Engineer: The target is the molecular chaperone DnaJ from Luteibacter rhizovicinus, possibly just one domain of it: MLNAKNCRFDIGSGGIPDIVATDVAAALGMVAAGIGREVLCRVWWPDGAKLSKDQLNDMVDALMRDEWAKREASMLDGLLAIATRGSRGQGAYATAHANRWPRLVITERGLTTLAEGYGKVRTAVLNELASAGLCPYCAGRGMTANTMGVYKTCAECTGAGHLRLSDRGRAELAGFSWKTYREGWATVYDWTFQRCTDDLHQAERQFQHALT

The starting minibinder is: SRIRELLAAFFKGMKSGNPDIDRLSYLLEEIKKEYNKGDYDPEIKELVDFAVFYGFRKKEKRKR

The predicted pose of the binder on its target:
């Protein structure tokens, strides 16, 4: 969830007049490289973006791959608990099973992320963060200014700067049928979106700190 | 029970960062032998199905 702090960096549209392009460039130099910085730039300062589309995709894919591995490890713990403790292990197993992500396709060369669904989630999450989820009424600023230059909190997003897509909207954005999304991919999307949002918020804090 | 002991050893071995492929293969074969001796409930069948899934993947990696 983007917060209202994103909206204070409205350069060139009648926003905060003390922030100029050279200040933005210097502040971006202080933001740690990564998913958060790249998303921040793509929303506000496209010329500041430094990663290719493929490089950003690879970073998000790596996050999903790492989380999948953690959930599979929990699944093995649950299987072990049932094997050793029977009914006393059912709680751990049930939790791990409920939290399991769609299995990766195993190839002759080893375990790979070949399921088309993971790529669909990655692409949709980045689109929601950088475009489809931005509040259209304030263009992600969280605030609006009248012709007199007075800033007010955006009434439509209440300062958040974004409007979370519905689960059906997310399924559509990613190109899933509702059934496929609901049955397997919603939890992948939710986790990935939150994880990338955390990186974005960190980048925003670093950027804001660099401006002061 | 013996099949539970075999399954526990197998899943514990699978958690290793450097699993002993020969031992895991041995355990999987013993699990299959024990499973074929009787009618086990759905819980045991599910565990065996997971063990076979993980074992299939390991066998592929041993081939040159």
């Amino acid at each position: 969830m983007l917060n209202a702090k994103n909206c204070r960096f409205d350069i060139g549209s009648g926003g905060i007049p003390d922030i100029v392009a050279t200040d933005v460039a210097a502040a971006l130099g202080m933001v740690a490289a990564g998913i958060g910085r790249e998303v921040l730039c793509r929303v506000w300062w496209p010329d500041g973006a430094k990663l290719s589309k493929d490089q950003l995709n690879d970073m998000v894919d790596a996050l999903m791959r790492d989380e999948w591995a953690k959930r599979e490890a929990s699944m093995l713990d649950g299987l072990l608990a049932i094997a050793t403790r029977g009914s006393r292990g059912q709680g751990a197993y049930a939790t791990a099973h409920a939290n399991r992500w769609p299995r990766l396709v195993i190839t002759e060369r080893g375990l790979t992320t070949l399921a088309e669904g993971y790529g669909k989630v990655r692409t949709a999450v980045l689109n929601e963060l950088a475009s489809a989820g931005l509040c259209p009424y304030c263009a992600g600023r969280g605030m609006t200014a009248n012709t007199m230059g007075v800033y007010k909190t955006c009434a439509e997003c209440t300062g958040a700067g974004h409007l979370r897509l519905s689960d059906r909207g997310r399924a559509e954005l990613a190109g899933f049928s509702w059934k496929t999304y609901r049955e397997g991919w919603a939890t992948v999307y939710d986790w990935t979106f939150q994880r990338c949002t955390d990186d974005l918020h960190q980048a925003e804090r670093q950027f804001q700190h660099a401006l002061t | 029970s013996r099949i539970r002991e075999l399954l526990a050893a197998f899943f514990k071995g699978m958690k290793s960062g450097n699993p002993d492929i020969d031992r895991l293969s041995y355990l999987l074969e013993e699990i299959k032998k024990e499973y074929n001796k009787g009618d086990y409930d759905p819980e045991i069948k599910e565990l065996v199905d997971f063990a076979v899934f993980y074992g299939f993947r390991k066998k592929e990696k041993r081939k040159r």

Analyst: Every structure and outcome here comes from a model's prediction, with nothing measured in a lab.

Engineer: What do the binder changes F11K and F50Y do?

Analyst: They are predicted to weaken binding greatly, so the starting design remains our reference, the best so far. Phe11, in the binder's first helix, rests on target Leu79 and Leu80. Phe50, in its third, lies against target Met75, Leu79, Arg100 and Arg103. The variant has no reliable pose. Lysine's charge probably suits the leucines poorly, though tyrosine may share the blame.

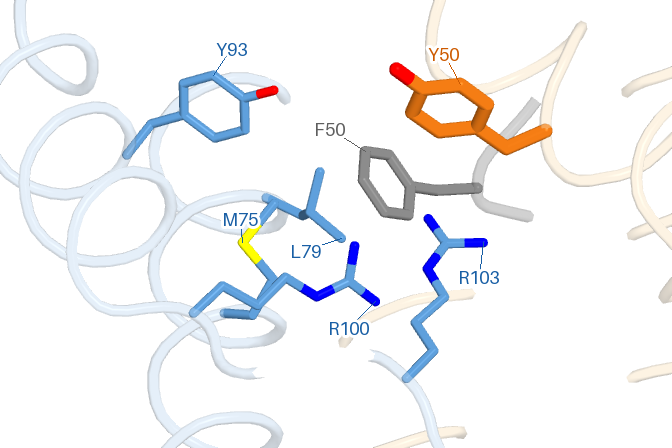
F50Y overlaid on the reference pose near target Met75, Leu79, Arg100 and Arg103, with the old side chain gray, the new one orange and target residues blue. The close-ups each come from a single predicted structure, whose polar contacts are dashed; some don't hold up in repeat predictions, and the text doesn't count them.

Engineer: Next are E43L and R57I.

Analyst: That pair is predicted to be harmful, and we drop it. In the third helix, Glu43 touches target Ile82 and Arg57 touches target Ile106. Greasy replacements look reasonable beside isoleucines, yet the model cannot place this variant confidently. The old contacts don't explain why.

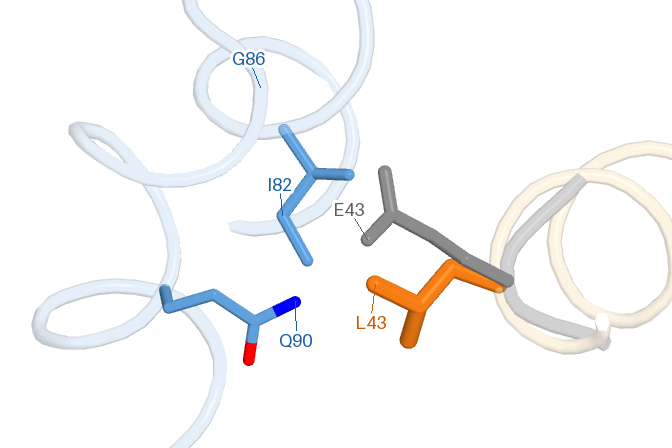
E43L overlaid on the reference pose, with target Ile82, Gly86 and Gln90.

Engineer: And F11M with F53S?

Analyst: They are predicted to weaken binding, so the reference stands. No dependable pose emerges. Methionine keeps position 11 hydrophobic but lacks a flat ring for the target's leucines, while serine removes the third-helix ring lying on target Arg103. Either loss could matter.

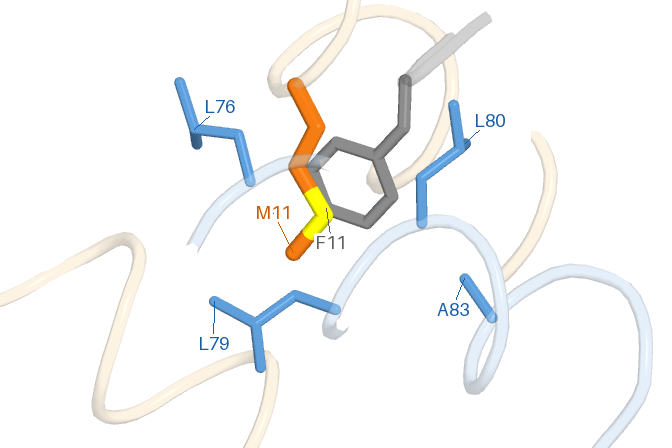
F11M beside target Leu76, Leu79, Leu80 and Ala83.

Engineer: What about F53Y and F56Q?

Analyst: These are predicted to strengthen binding, and both enter the reference. Tyr53 still lies on target Arg103, keeping the ring and adding a polar hydroxyl. Position 56, on the same helix, has no consistent target contact before or after. Binder Tyr54 also gains a contact with target Leu79, but neither change can be credited alone.

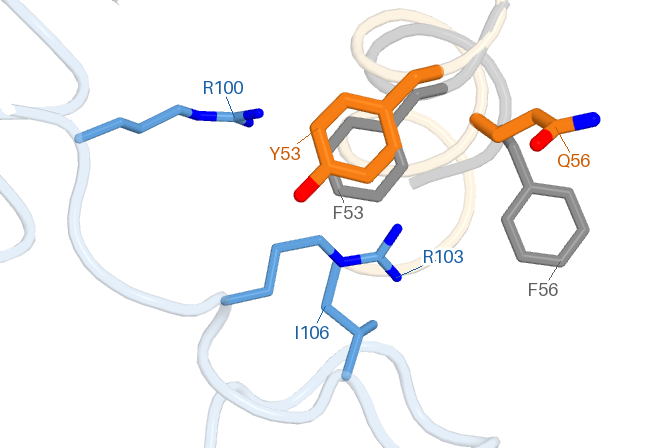
F53Y and F56Q, with target Arg100, Arg103 and Ile106.

Engineer: The next round tries Y54G and K61Y.

Analyst: It is predicted to be very harmful, and the reference holds. Tyr54 hydrogen-bonds to target Glu72 and covers target Leu76 and Leu79. Glycine can do neither and tends to loosen helices. The new pose is uncertain, but Lys61, in the binder's tail, has no regular contact to lose, so I suspect Y54G.

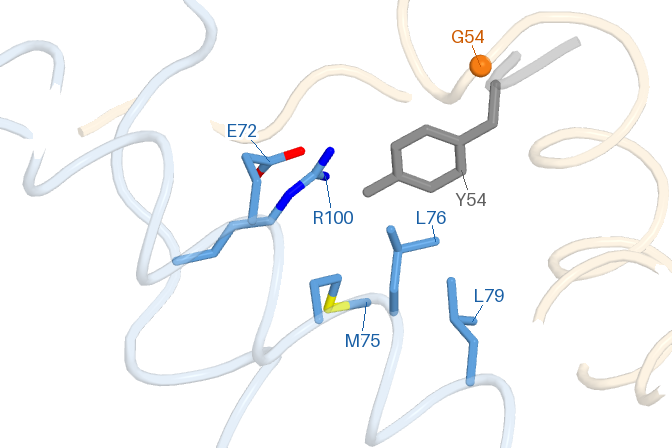
Y54G overlaid on the reference pose near target Glu72, Leu76 and Leu79.

Engineer: How do R4T, Y53E and Y54M fare?

Analyst: Together they are predicted to weaken binding, so none is kept. In the first helix, Arg4's hydrogen bond to the backbone of target Ile82 gives way to Thr4 touching target Ala83. Glu53 replaces ring packing with a salt bridge to target Arg103. Met54 only grazes target Leu76 and loses the bond to target Glu72. The binder shifts, with Phe11 moving from target Leu79 to Leu76. The new bridge apparently cannot offset the losses.

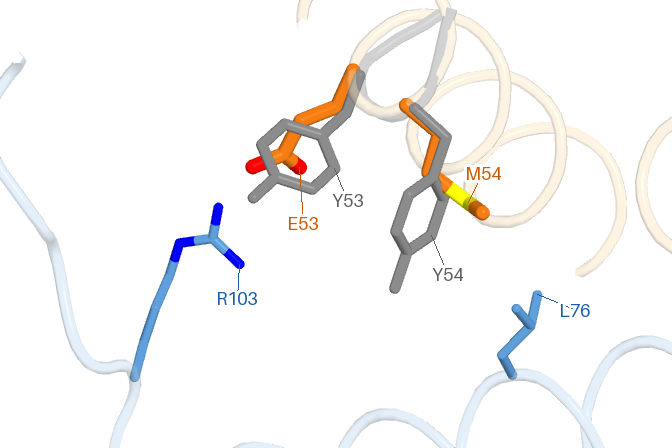
Y54M and Y53E by target Leu76 and Arg103, with the old binder overlaid on the new pose.

Engineer: What happens with K15Q, E43D and E46R?

Analyst: Binding is predicted to weaken sharply, leaving the reference unchanged and the variant without a trustworthy pose. Glutamine lacks the charge for first-helix Lys15's salt bridge to target Asp77. Aspartate shortens the side chain touching target Ile82. Arginine reverses the charge of third-helix Glu46, which hydrogen-bonds to target Tyr93. Any of these could contribute.

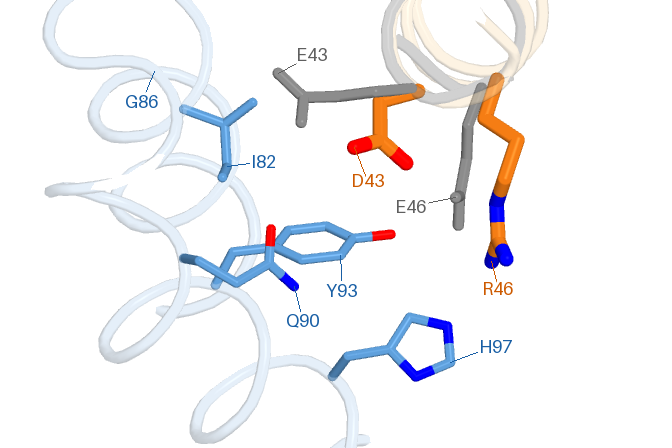
E46R and E43D overlaid on the reference pose near target Ile82, Tyr93 and His97.

Engineer: Then F11I, L47F and K63R?

Analyst: The set is predicted to be very harmful and is discarded. Leu47, in the third helix, nestles among target Leu79, Ile82 and Ala83, where phenylalanine may fit badly. Isoleucine may not cover the target's leucines as Phe11 does. Lys63, in the tail, has no lasting contact. With no credible new pose, these explanations are tentative.

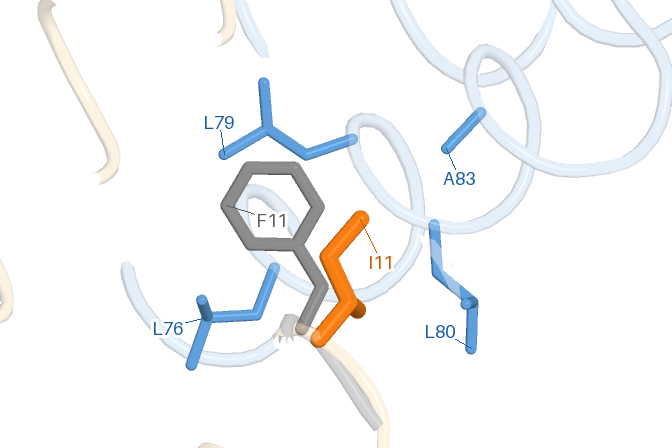
F11I overlaid on the reference pose, with target Leu76, Leu79, Leu80 and Ala83.

Engineer: How about F11E and K61T?

Analyst: They are predicted to weaken binding severely, and neither carries forward. The model finds no convincing placement. Since Lys61 has no stable target partner, the likelier cause is swapping Phe11's ring for a negative charge against target Leu79 and Leu80.

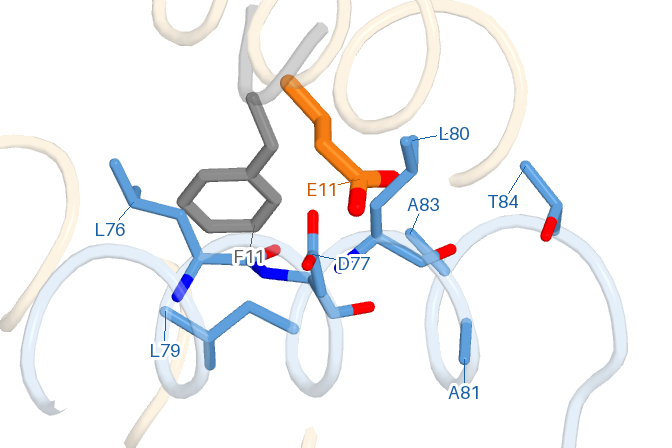
F11E overlaid on the reference pose near target Asp77, Leu79 and Leu80.

Engineer: What comes of L47M with Y53H?

Analyst: This round is predicted to be very harmful, so the reference stays. Both changes look mild, yet the pose becomes unreliable. Methionine may lack leucine's fit against target Leu79, Ile82 and Ala83, and histidine offers target Arg103 a smaller ring. The contacts don't account for so large an effect.

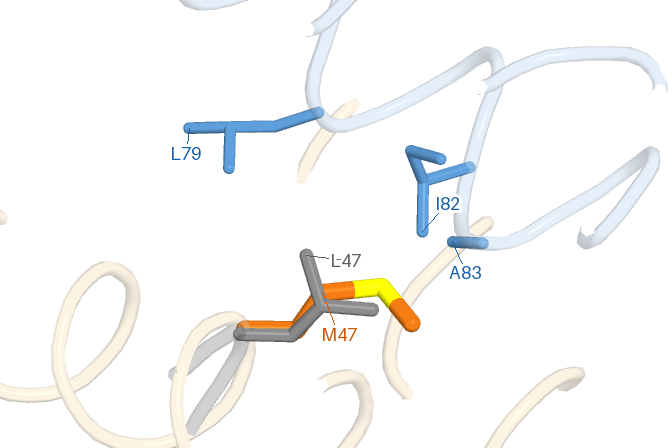
L47M overlaid on the reference pose, with target Leu79, Ile82 and Ala83.

Engineer: And L47K with F50T?

Analyst: These are predicted to weaken binding greatly and are set aside. There is no firm pose, but lysine would bring charge into Leu47's hydrophobic site. Threonine gives up Phe50's ring against target Met75 and Leu79, perhaps with nothing in return.

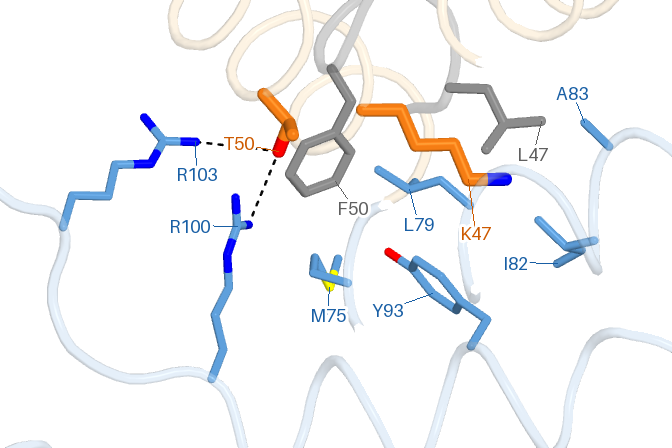
F50T and L47K near target Met75, Leu79, Ile82, Arg100 and Arg103.

Engineer: Next come R4M, F50D and K61R.

Analyst: The trio is predicted to be helpful and joins the reference. Asp50 loses target Met75 but still touches target Leu79, and forms salt bridges with target Arg100 and Arg103. Neutral tyrosine and threonine cannot do that, so charge plausibly pays for the missing ring. Met4 trades the backbone bond at target Ile82 for packing on target Ala83, while Arg61 has no persistent contact. Binder Ala8 and Phe11 also gain target Thr84 and Leu76, respectively, so the credit may be shared.

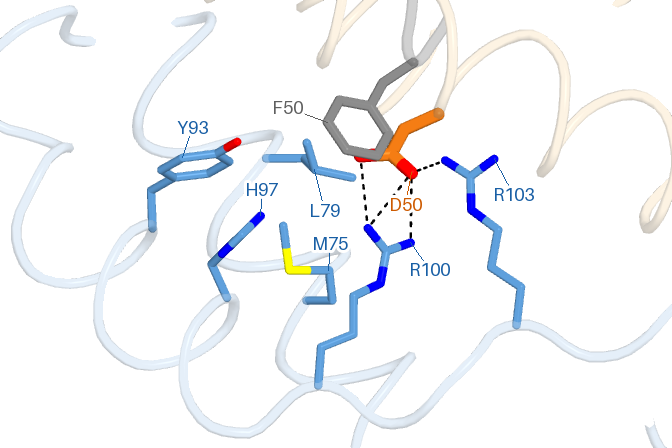
F50D with target Met75, Leu79, Arg100 and Arg103.

Engineer: What do E46T and Y54D do?

Analyst: They are predicted to be very harmful, and we keep neither. The pose is unresolved, but threonine may be too short for Glu46's bond to target Tyr93. Tyr54 hydrogen-bonds to both the side chain and backbone of target Glu72. Aspartate would put a like charge there and remove the ring from target Leu76.

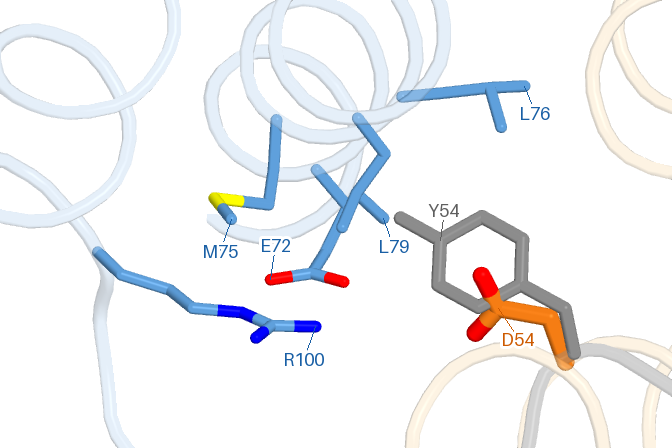
Y54D overlaid on the reference pose near target Glu72, Leu76 and Leu79.

Engineer: How about I21V and D41P?

Analyst: They are predicted to strengthen binding, making this the reference. Position 21, in the second helix, and position 41, in a loop, make no sustained target contact before or after. Binder Arg57 gains target Thr112. Proline might stiffen the loop, but the contacts leave the benefit largely unexplained.

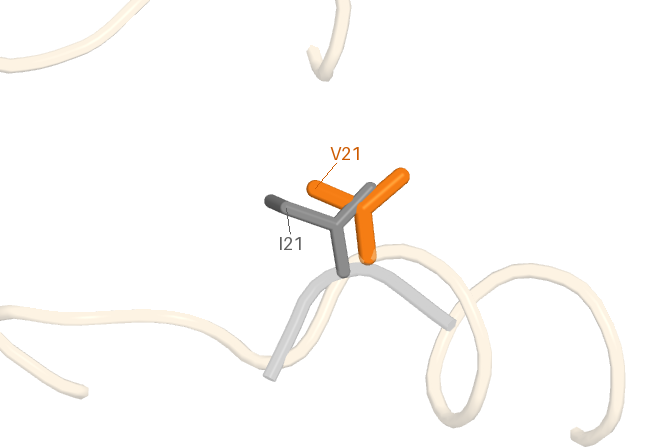
I21V, with no target residue close enough to draw.

Engineer: And R57L with E60A?

Analyst: The pair is predicted to be helpful, and both are kept. Leu57 retains Arg57's contacts with target Trp68 and Ile106, hydrophobic neighbors that suit it, and loses target Thr112. Isoleucine's earlier setback here came with E43L and a different reference, and leucine generally suits helices better. In the tail, Ala60 only brushes the target, giving up Glu60's packing on target Leu111 and hydrogen bond to Thr112. Binder Arg61 now makes backbone-to-backbone hydrogen bonds with target Gly110 and Thr112, so the smaller residue may let the tail settle along that strand. Binder Arg62, however, nears the like charge of target Arg65.

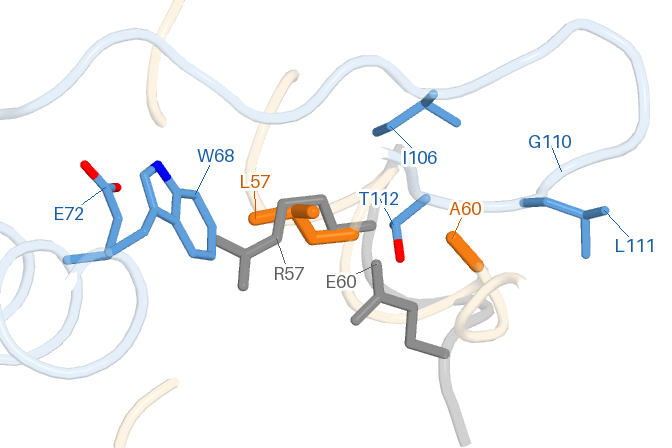
R57L and E60A with target Trp68, Ile106, Gly110, Leu111 and Thr112.

Engineer: Which design is best overall?

Analyst: This latest reference, with a confidently modelled interface and much stronger predicted binding than the start: SRIMELLAAFFKGMKSGNPDVDRLSYLLEEIKKEYNKGDYPPEIKELVDDAVYYGQLKKARRKR

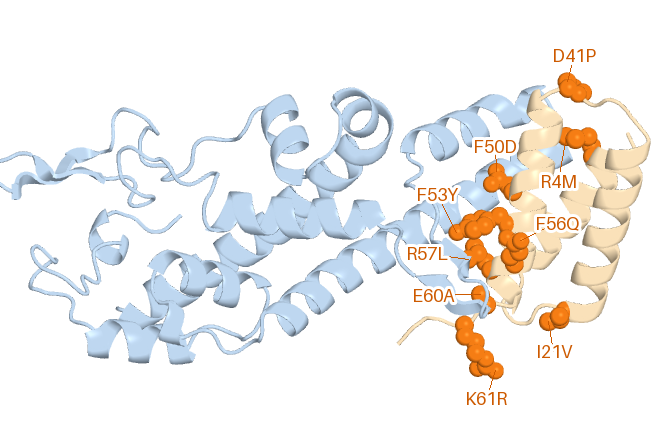
The final complex, with the target pale blue, the binder pale orange and side chains that differ from the start as orange spheres.

Engineer: So what does this target want from a binder?

Analyst: The predictions favor hydrophobic cover for the target helix bearing Leu76, Leu79, Leu80 and Ile82, supplied by binder Phe11, Leu47 and Tyr54, whose hydroxyl also bonds to target Glu72. Around that, they favor binder Lys15 for target Asp77, Glu46 for target Tyr93, Asp50 for target Arg100 and Arg103, and Tyr53's ring on target Arg103. Binder Leu57 suits target Trp68 and Ile106, with a small residue at 60 and the tail's backbone paired to the target strand.

They argue against replacing binder Phe11, Leu47 or Tyr54, especially with charged residues, and against a small neutral residue at 50 or 53. Every change came with others, so each preference remains an inference.